The target is a HEPN domain-containing protein from unclassified Candidatus Micrarchaeota.

Target sequence: MRPESLNWLKQAKEDLKTAKINFGQGRWYVVAFFCQQSAEKALKAMIIEEKRVYPDGHGIIEFGRAAKAPKQVLTALVDLNADYAVARYPDAANGVPADAYDETIAKRKLDNLETVWKWVKKWTTRQGKSREN

Starting binder sequence: SDDDDEEEKEKQMKEFLKDFAYLLKALLEIAESDDDYDDDENFTDDDIIKMAPLVIEEAARTYKVLFLKN

Folding the sequences together gives this model.
């Protein structure tokens, strides 16, 4: 695996850990944010490795399409494409975006991130087998 | 000023609506696709459609927090 792809994958794994830790601490918005970040970085690693192209933008659904993700993974990415609500709407005068998140939403984000990582792990296994040649 | 605040709130609402429409369009396109079959034997288009109410509920909660007073 290319060093760039490996670095993105390592960072994606760190974000998965951060999401899980924050779920245990009741930080629901942080869970949602790092679930999206983990998926984005894992998809970037795949695209860089397979296409030798550094992807533009932050659209994880489009990254999933570029990586040829199956329907189950793309559906999970729709849920994870939430939501940098704080980053997108920093001047919202009527409330704190973090208040839009609760345990039920955060658990769903983690479950969908696990769906993505199950697929990413299959991909990493295929990369190891292909390199034996 | 009140006029500047109203313009910024309207801009944010338009961006929110664009993000929401994008998510729903993505779900529809995934459901209509016939070529990206999942290896999972139990995944169906019904699972895709079940995601729609969850996206809608999250969007409604976000809208209330960002654009509605208490």
């Amino acid at each position: 695996m290319r060093p760039e792809s490996l670095n993105w994958l390592k960072q994606a794994k760190e974000d998965l850990k951060t999401a899980k830790i924050n779920f245990g601490q009741g930080r629901w918005y942080v869970v949602a944010f790092f679930c999206q970040q983990s998926a984005e970085k894992a998809l970037k690693a795949m695209i860089i490795e397979e296409k030798r192209v550094y992807p533009d933008g932050h659209g994880i659904i489009e990254f999933g399409r570029a990586a040829k993700a199956p329907k189950q993974v793309l559906t999970a990415l729709v849920d994870l494409n939430a939501d940098y609500a704080v980053a997108r709407y920093p001047d919202a005068a009527n409330g704190v975006p973090a208040d839009a998140y609760d345990e039920t939403i955060a658990k769903r984000k983690l479950d969908n991130l696990e769906t993505v990582w199950k697929w990413v792990k299959k991909w990493t296994t295929r990369q190891g087998k292909s390199r034996e040649n | 000023s009140d006029d500047d605040d109203e313009e910024e709130k309207e801009k944010q609402m338009k961006e929110f609506l664009k993000d929401f429409a994008y998510l729903l369009k993505a779900l529809l396109e995934i459901a209509e696709s016939d070529d990206d079959y999942d290896d999972d034997e139990n995944f169906t288009d019904d699972d895709i459609i079940k995601m729609a109410p969850l996206v809608i509920e999250e969007a409604a909660r976000t809208y209330k927090v960002l654009f509605l007073k208490n």

Every structure and binding effect described here is computed, not measured.

## Mutant 1

What does the replacement A31Y, in the starting binder's first helix, do?

Result: Computed binding goes up, and this mutant becomes the baseline. Alanine and tyrosine both only graze target K71, and binder I48 loses its packing against that lysine. These contacts do not explain the gain.

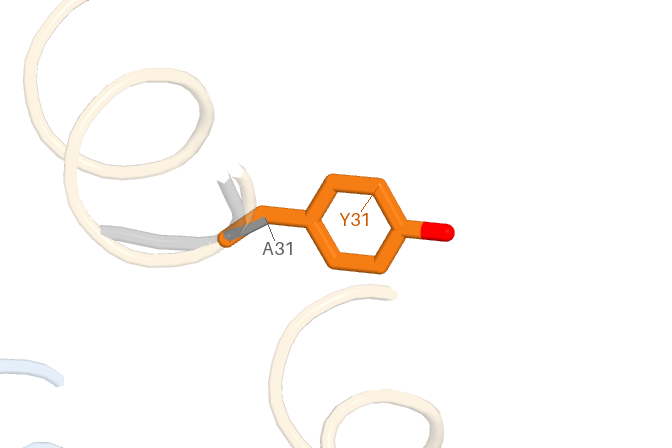
A31Y, with no target residue near enough to draw; close-ups show old side chains in gray, new ones in orange and target residues in blue. Here and below, any dashes link polar atoms that lie close in one sampled model; some don't hold up in repeat predictions, and the text doesn't count them.

## Mutant 2

How does F43H, in the binder's loop, compare with the baseline?

Result: It is predicted to bind far worse. Phenylalanine packs against target K71, Q72 and T75, whereas the more polar histidine keeps no stable contact. Binder T44 and I48 take up those partners, apparently without making up for the hydrophobic ring.

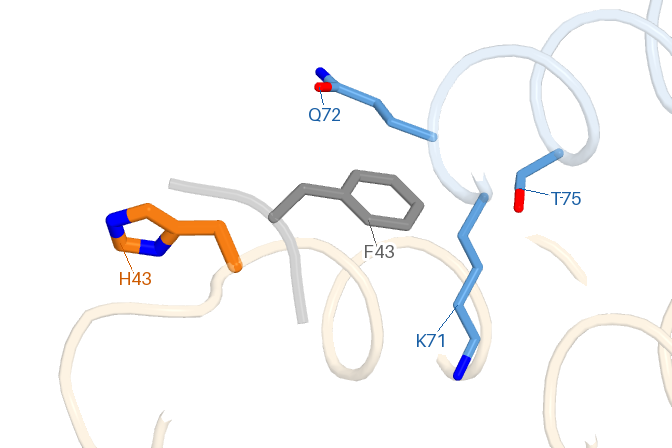
F43H beside target K71, Q72 and T75.

## Mutant 3

What follows from I30A in the binder's first helix?

Result: Predicted affinity decreases sharply. Isoleucine rests against target K71 and L74, and its backbone hydrogen-bonds to K71. The mutant cannot be reliably placed on the target, suggesting that a methyl group is too small for this hydrophobic contact.

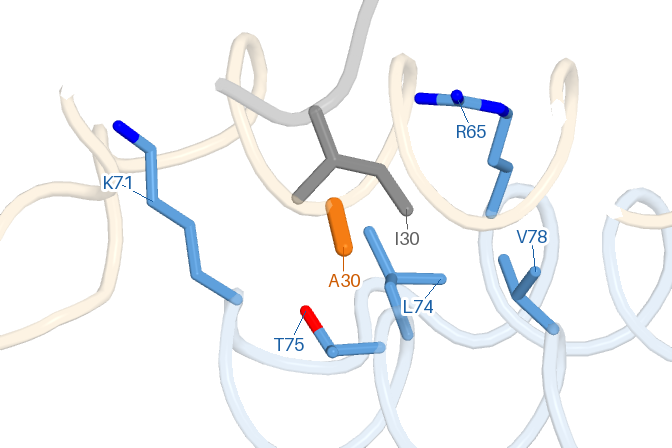
I30A, overlaid on the baseline pose, with target R65, K71, L74, T75 and V78.

## Mutant 4

What happens with D35E in the binder's loop?

Result: Computed binding is essentially unchanged, and the baseline stays. Aspartate lies against target K71. The longer glutamate has no lasting contact, but binder I48 regains its packing on K71. The aspartate's contact seems dispensable.

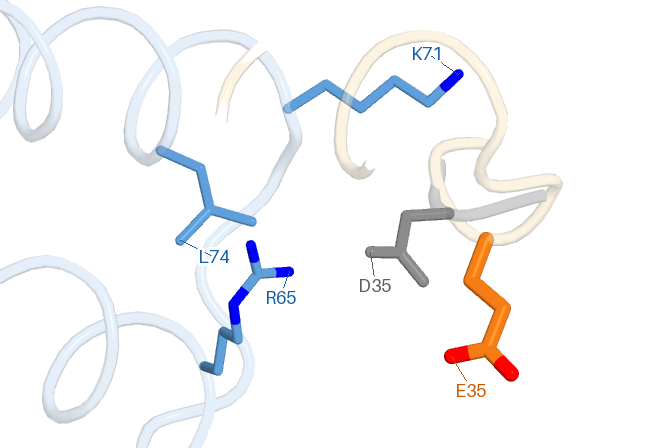
D35E near target R65, K71 and L74.

## Mutant 5

How does L54N, in the binder's second helix, fare?

Result: Predicted affinity holds about level, so leucine is kept. Asparagine packs against target R108 as leucine does, although binder E58 loses touch with target I105. A neutral polar side chain appears to serve as well as a hydrophobic one here.

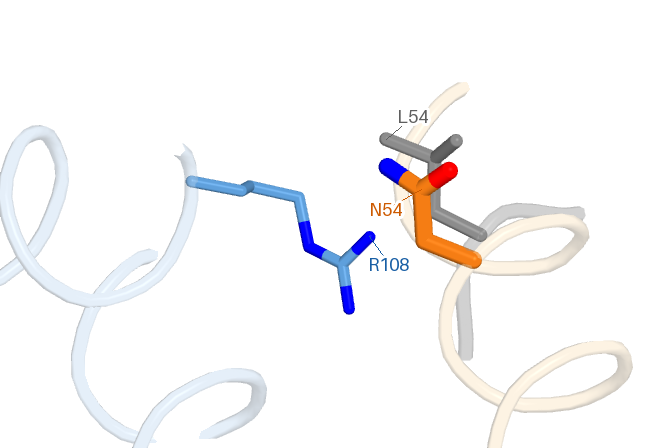
L54N beside target R108.

## Mutant 6

What is the effect of E29V in the binder's first helix?

Result: There is a large predicted loss. Glutamate forms a salt bridge with target R65, and with valine the binding arrangement becomes uncertain. Losing the charge pair is a likely cause, and valine's β-branched side chain may also suit the helix less well.

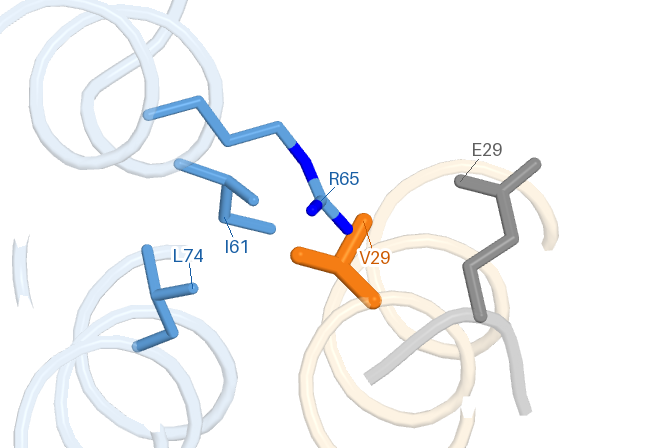
E29V, overlaid on the baseline pose, with target I61, R65 and L74.

## Mutant 7

What does L27K do in the same binder helix?

Result: Computed binding goes down steeply. Leucine makes a hydrophobic contact with target V78, while the lysine mutant has no dependable docked structure. A charge is probably costly against this nonpolar surface.

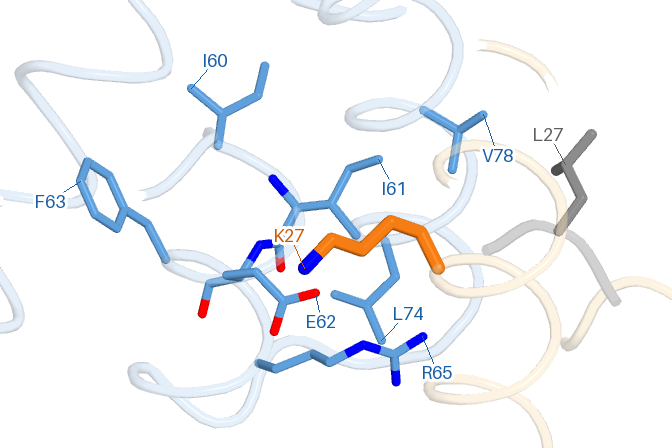
L27K, overlaid on the baseline pose, with target I60, I61, E62, F63, R65, L74 and V78.

## Mutant 8

How does S33D, at the start of the binder's loop, affect binding?

Result: Predicted affinity increases, and the baseline now carries A31Y and S33D. Aspartate keeps serine's backbone hydrogen bond to target K71 and adds a salt bridge with target R65, which binder E29 gives up.

Binder D39 gains packing on K71 and a hydrogen bond to its backbone, and binder Q12 reaches target A92. Binder I30 loses its backbone bond to K71, and binder Y37 its packing there. The gain may come from pairing R65 with the loop, together with this rearrangement.

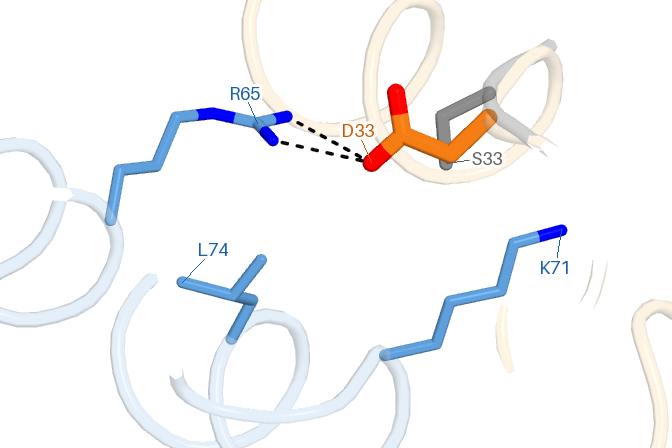
S33D with target R65, K71 and L74.

## Mutant 9

What comes of D19E in the binder's first helix?

Result: This mutant is predicted to bind much worse. Aspartate forms a salt bridge with target R88 and a hydrogen bond with target Y89. Glutamate has the same charge, yet no convincing complex emerges. Its extra methylene presumably pushes the carboxylate out of position.

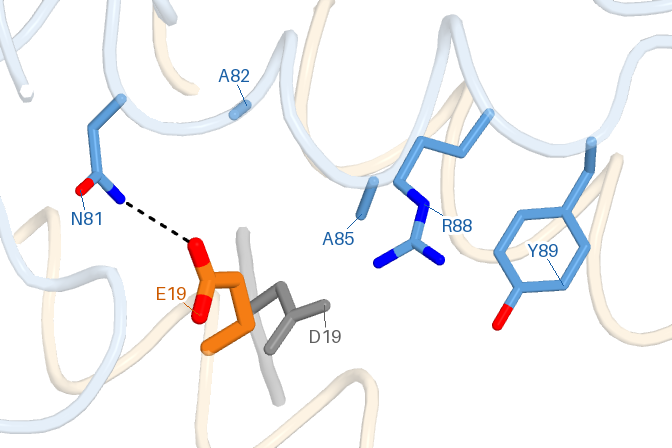
D19E with target N81, A82, A85, R88 and Y89.

## Mutant 10

What does the replacement I30P do to the binder?

Result: The predicted loss is large. Isoleucine packs against target K71 and L74, and the proline mutant's placement is unreliable. Like alanine, proline probably lacks the reach for this contact. With no amide hydrogen, it may also distort the helix.

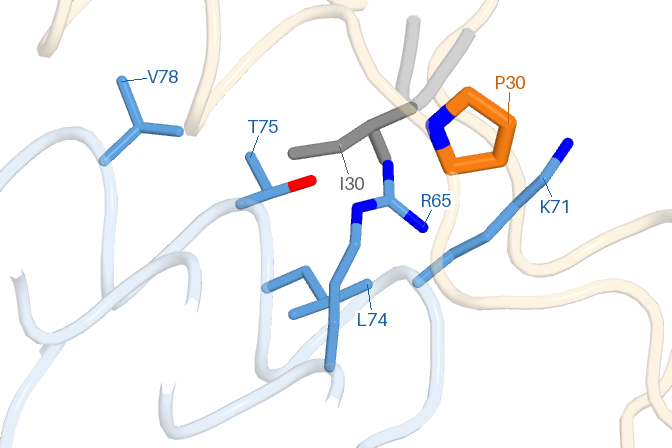
I30P, overlaid on the baseline pose, with target R65, K71, L74, T75 and V78.

## Mutant 11

How does E58Q, in the binder's second helix, compare?

Result: Computed binding hardly moves, and glutamate stays. It forms salt bridges with target R108 and K109 but sits close to the like charges of target D79 and D83. Glutamine hydrogen-bonds to D83, R108 and K109 and still packs against target I105. Relief from repulsion plausibly offsets the lost salt bridges.

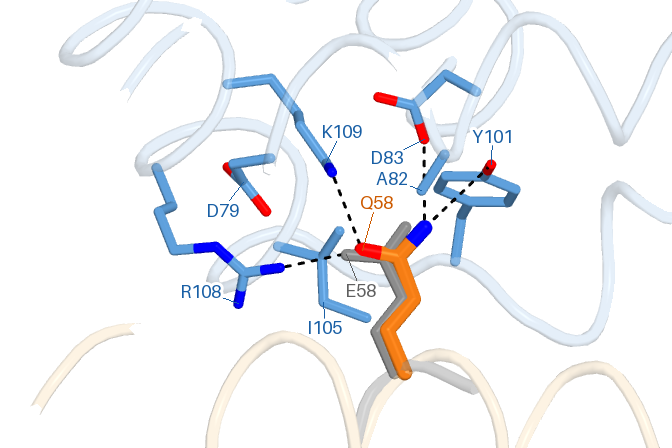
E58Q among target D79, A82, D83, Y101, I105, R108 and K109.

## Mutant 12

What happens when the binder takes L54D?

Result: Predicted affinity decreases greatly. Aspartate still packs against target R108 but forms no salt bridge. In the binder's loop, D33 loses target R65 and D39 loses target K71. Since the similarly sized asparagine is tolerated, charge is the likely problem, perhaps through repulsion from target D79.

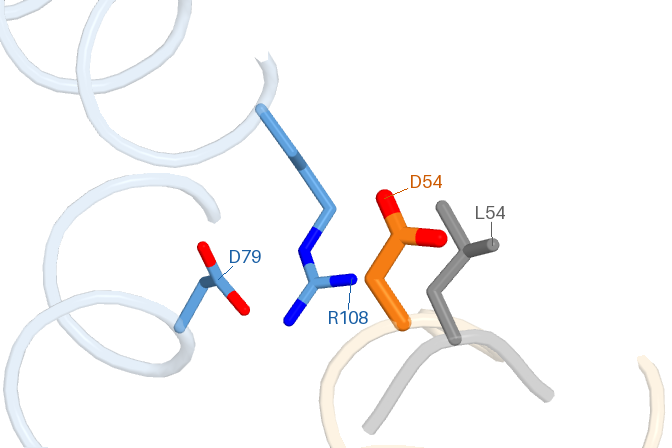
L54D with target D79 and R108.

## Mutant 13

What is the outcome of Y22K in the binder's first helix?

Result: Computed binding goes far down. Tyrosine lies against target I61, while lysine finds no steady partner and the binder shifts. Binder I30 moves onto I61, and binder Q12, F16 and L23 lose their packing on target A92, Y89 and V78, respectively. The ring appears to help hold the helix in register.

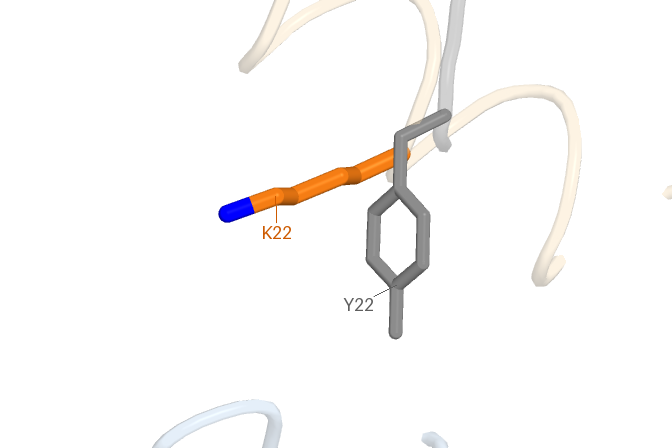
Y22K, with the baseline binder overlaid on the new pose and no target residue near enough to draw.

## Mutant 14

How does D33Y in the binder's loop fare?

Result: It brings a predicted loss. Tyrosine keeps the backbone hydrogen bond to target K71 but cannot form the salt bridge with target R65. Binder F43 gains packing on target T75, while binder D39 loses its hold on K71. With serine also behind aspartate, negative charge seems to be what this position rewards.

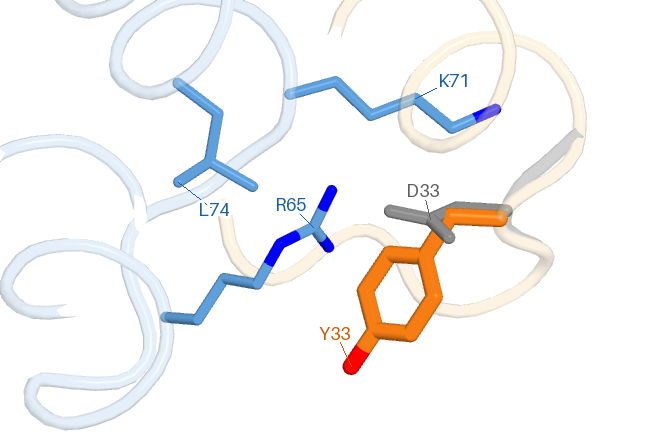
D33Y with target R65, K71 and L74.

## Mutant 15

What does D39S, further along the binder's loop, do?

Result: The mutant is predicted to bind about as well as the baseline, which stays. Aspartate packs against target K71 and Q72 and hydrogen-bonds to the backbone of both. Serine keeps only the bond to Q72, while binder I30 regains its backbone bond to K71. The extra D39 contacts therefore seem replaceable.

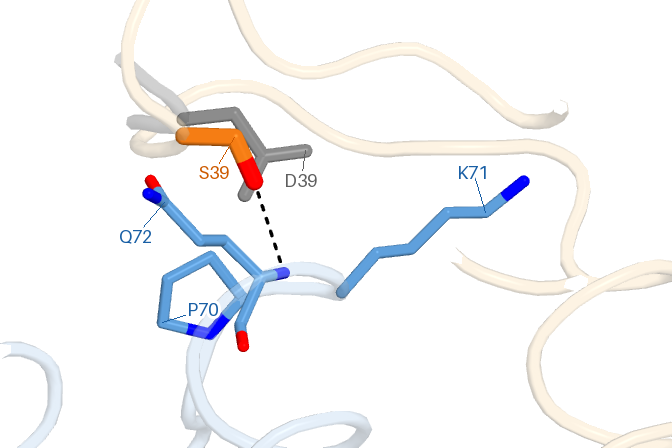
D39S with target P70, K71 and Q72.

## Mutant 16

What follows from L27F in the binder's first helix?

Result: Predicted affinity decreases markedly. Leucine packs against target V78, whereas the phenylalanine mutant settles into no trustworthy pose. Alongside the lysine result, this suggests that shape matters as well as hydrophobicity, with a rigid ring too bulky to fit.

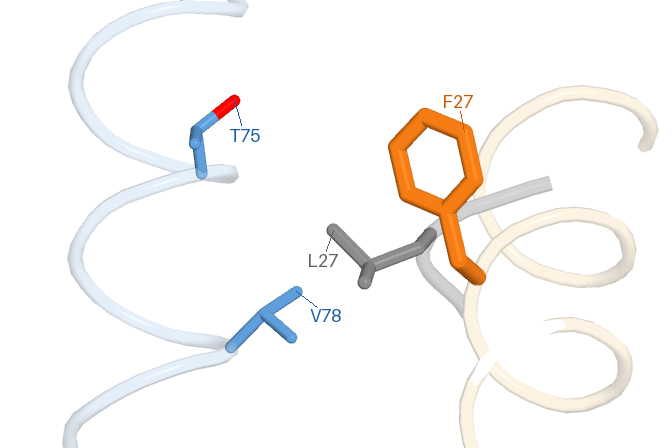
L27F beside target T75 and V78.

## What this target wants

The best design carries A31Y and S33D and is predicted to bind far better than the starting binder, with a confidently modelled interface.

Final binder sequence: SDDDDEEEKEKQMKEFLKDFAYLLKALLEIYEDDDDYDDDENFTDDDIIKMAPLVIEEAARTYKVLFLKN

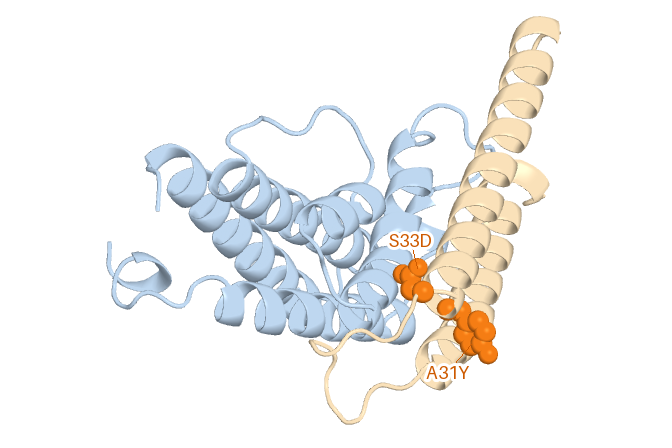
The whole final complex, with the target in pale blue, the binder in pale orange and side chains that differ from the start as orange spheres.

The predictions favor a well-fitted hydrophobic face on the binder's first helix: Y22 against target I61, L27 against target V78, and I30 against target K71 and L74. In the binder's loop, they favor F43 against target K71 and Q72. They also prefer tyrosine to alanine at binder position 31, though the reason is unclear.

Acidic side chains are favored opposite target R88 and R65. Binder D19 supplies the first and seems to need aspartate's short reach. Binder D33 supplies the second, taking over from E29, which is also best retained because its one replacement, tested before S33D, gives a large predicted loss.

Binder positions 35, 39 and 58 accept the modest polar replacements tried, and position 54 accepts asparagine. The predictions argue against lysine at binder positions 22 or 27, phenylalanine at 27, alanine or proline at 30, tyrosine at 33, histidine at 43 and aspartate at 54.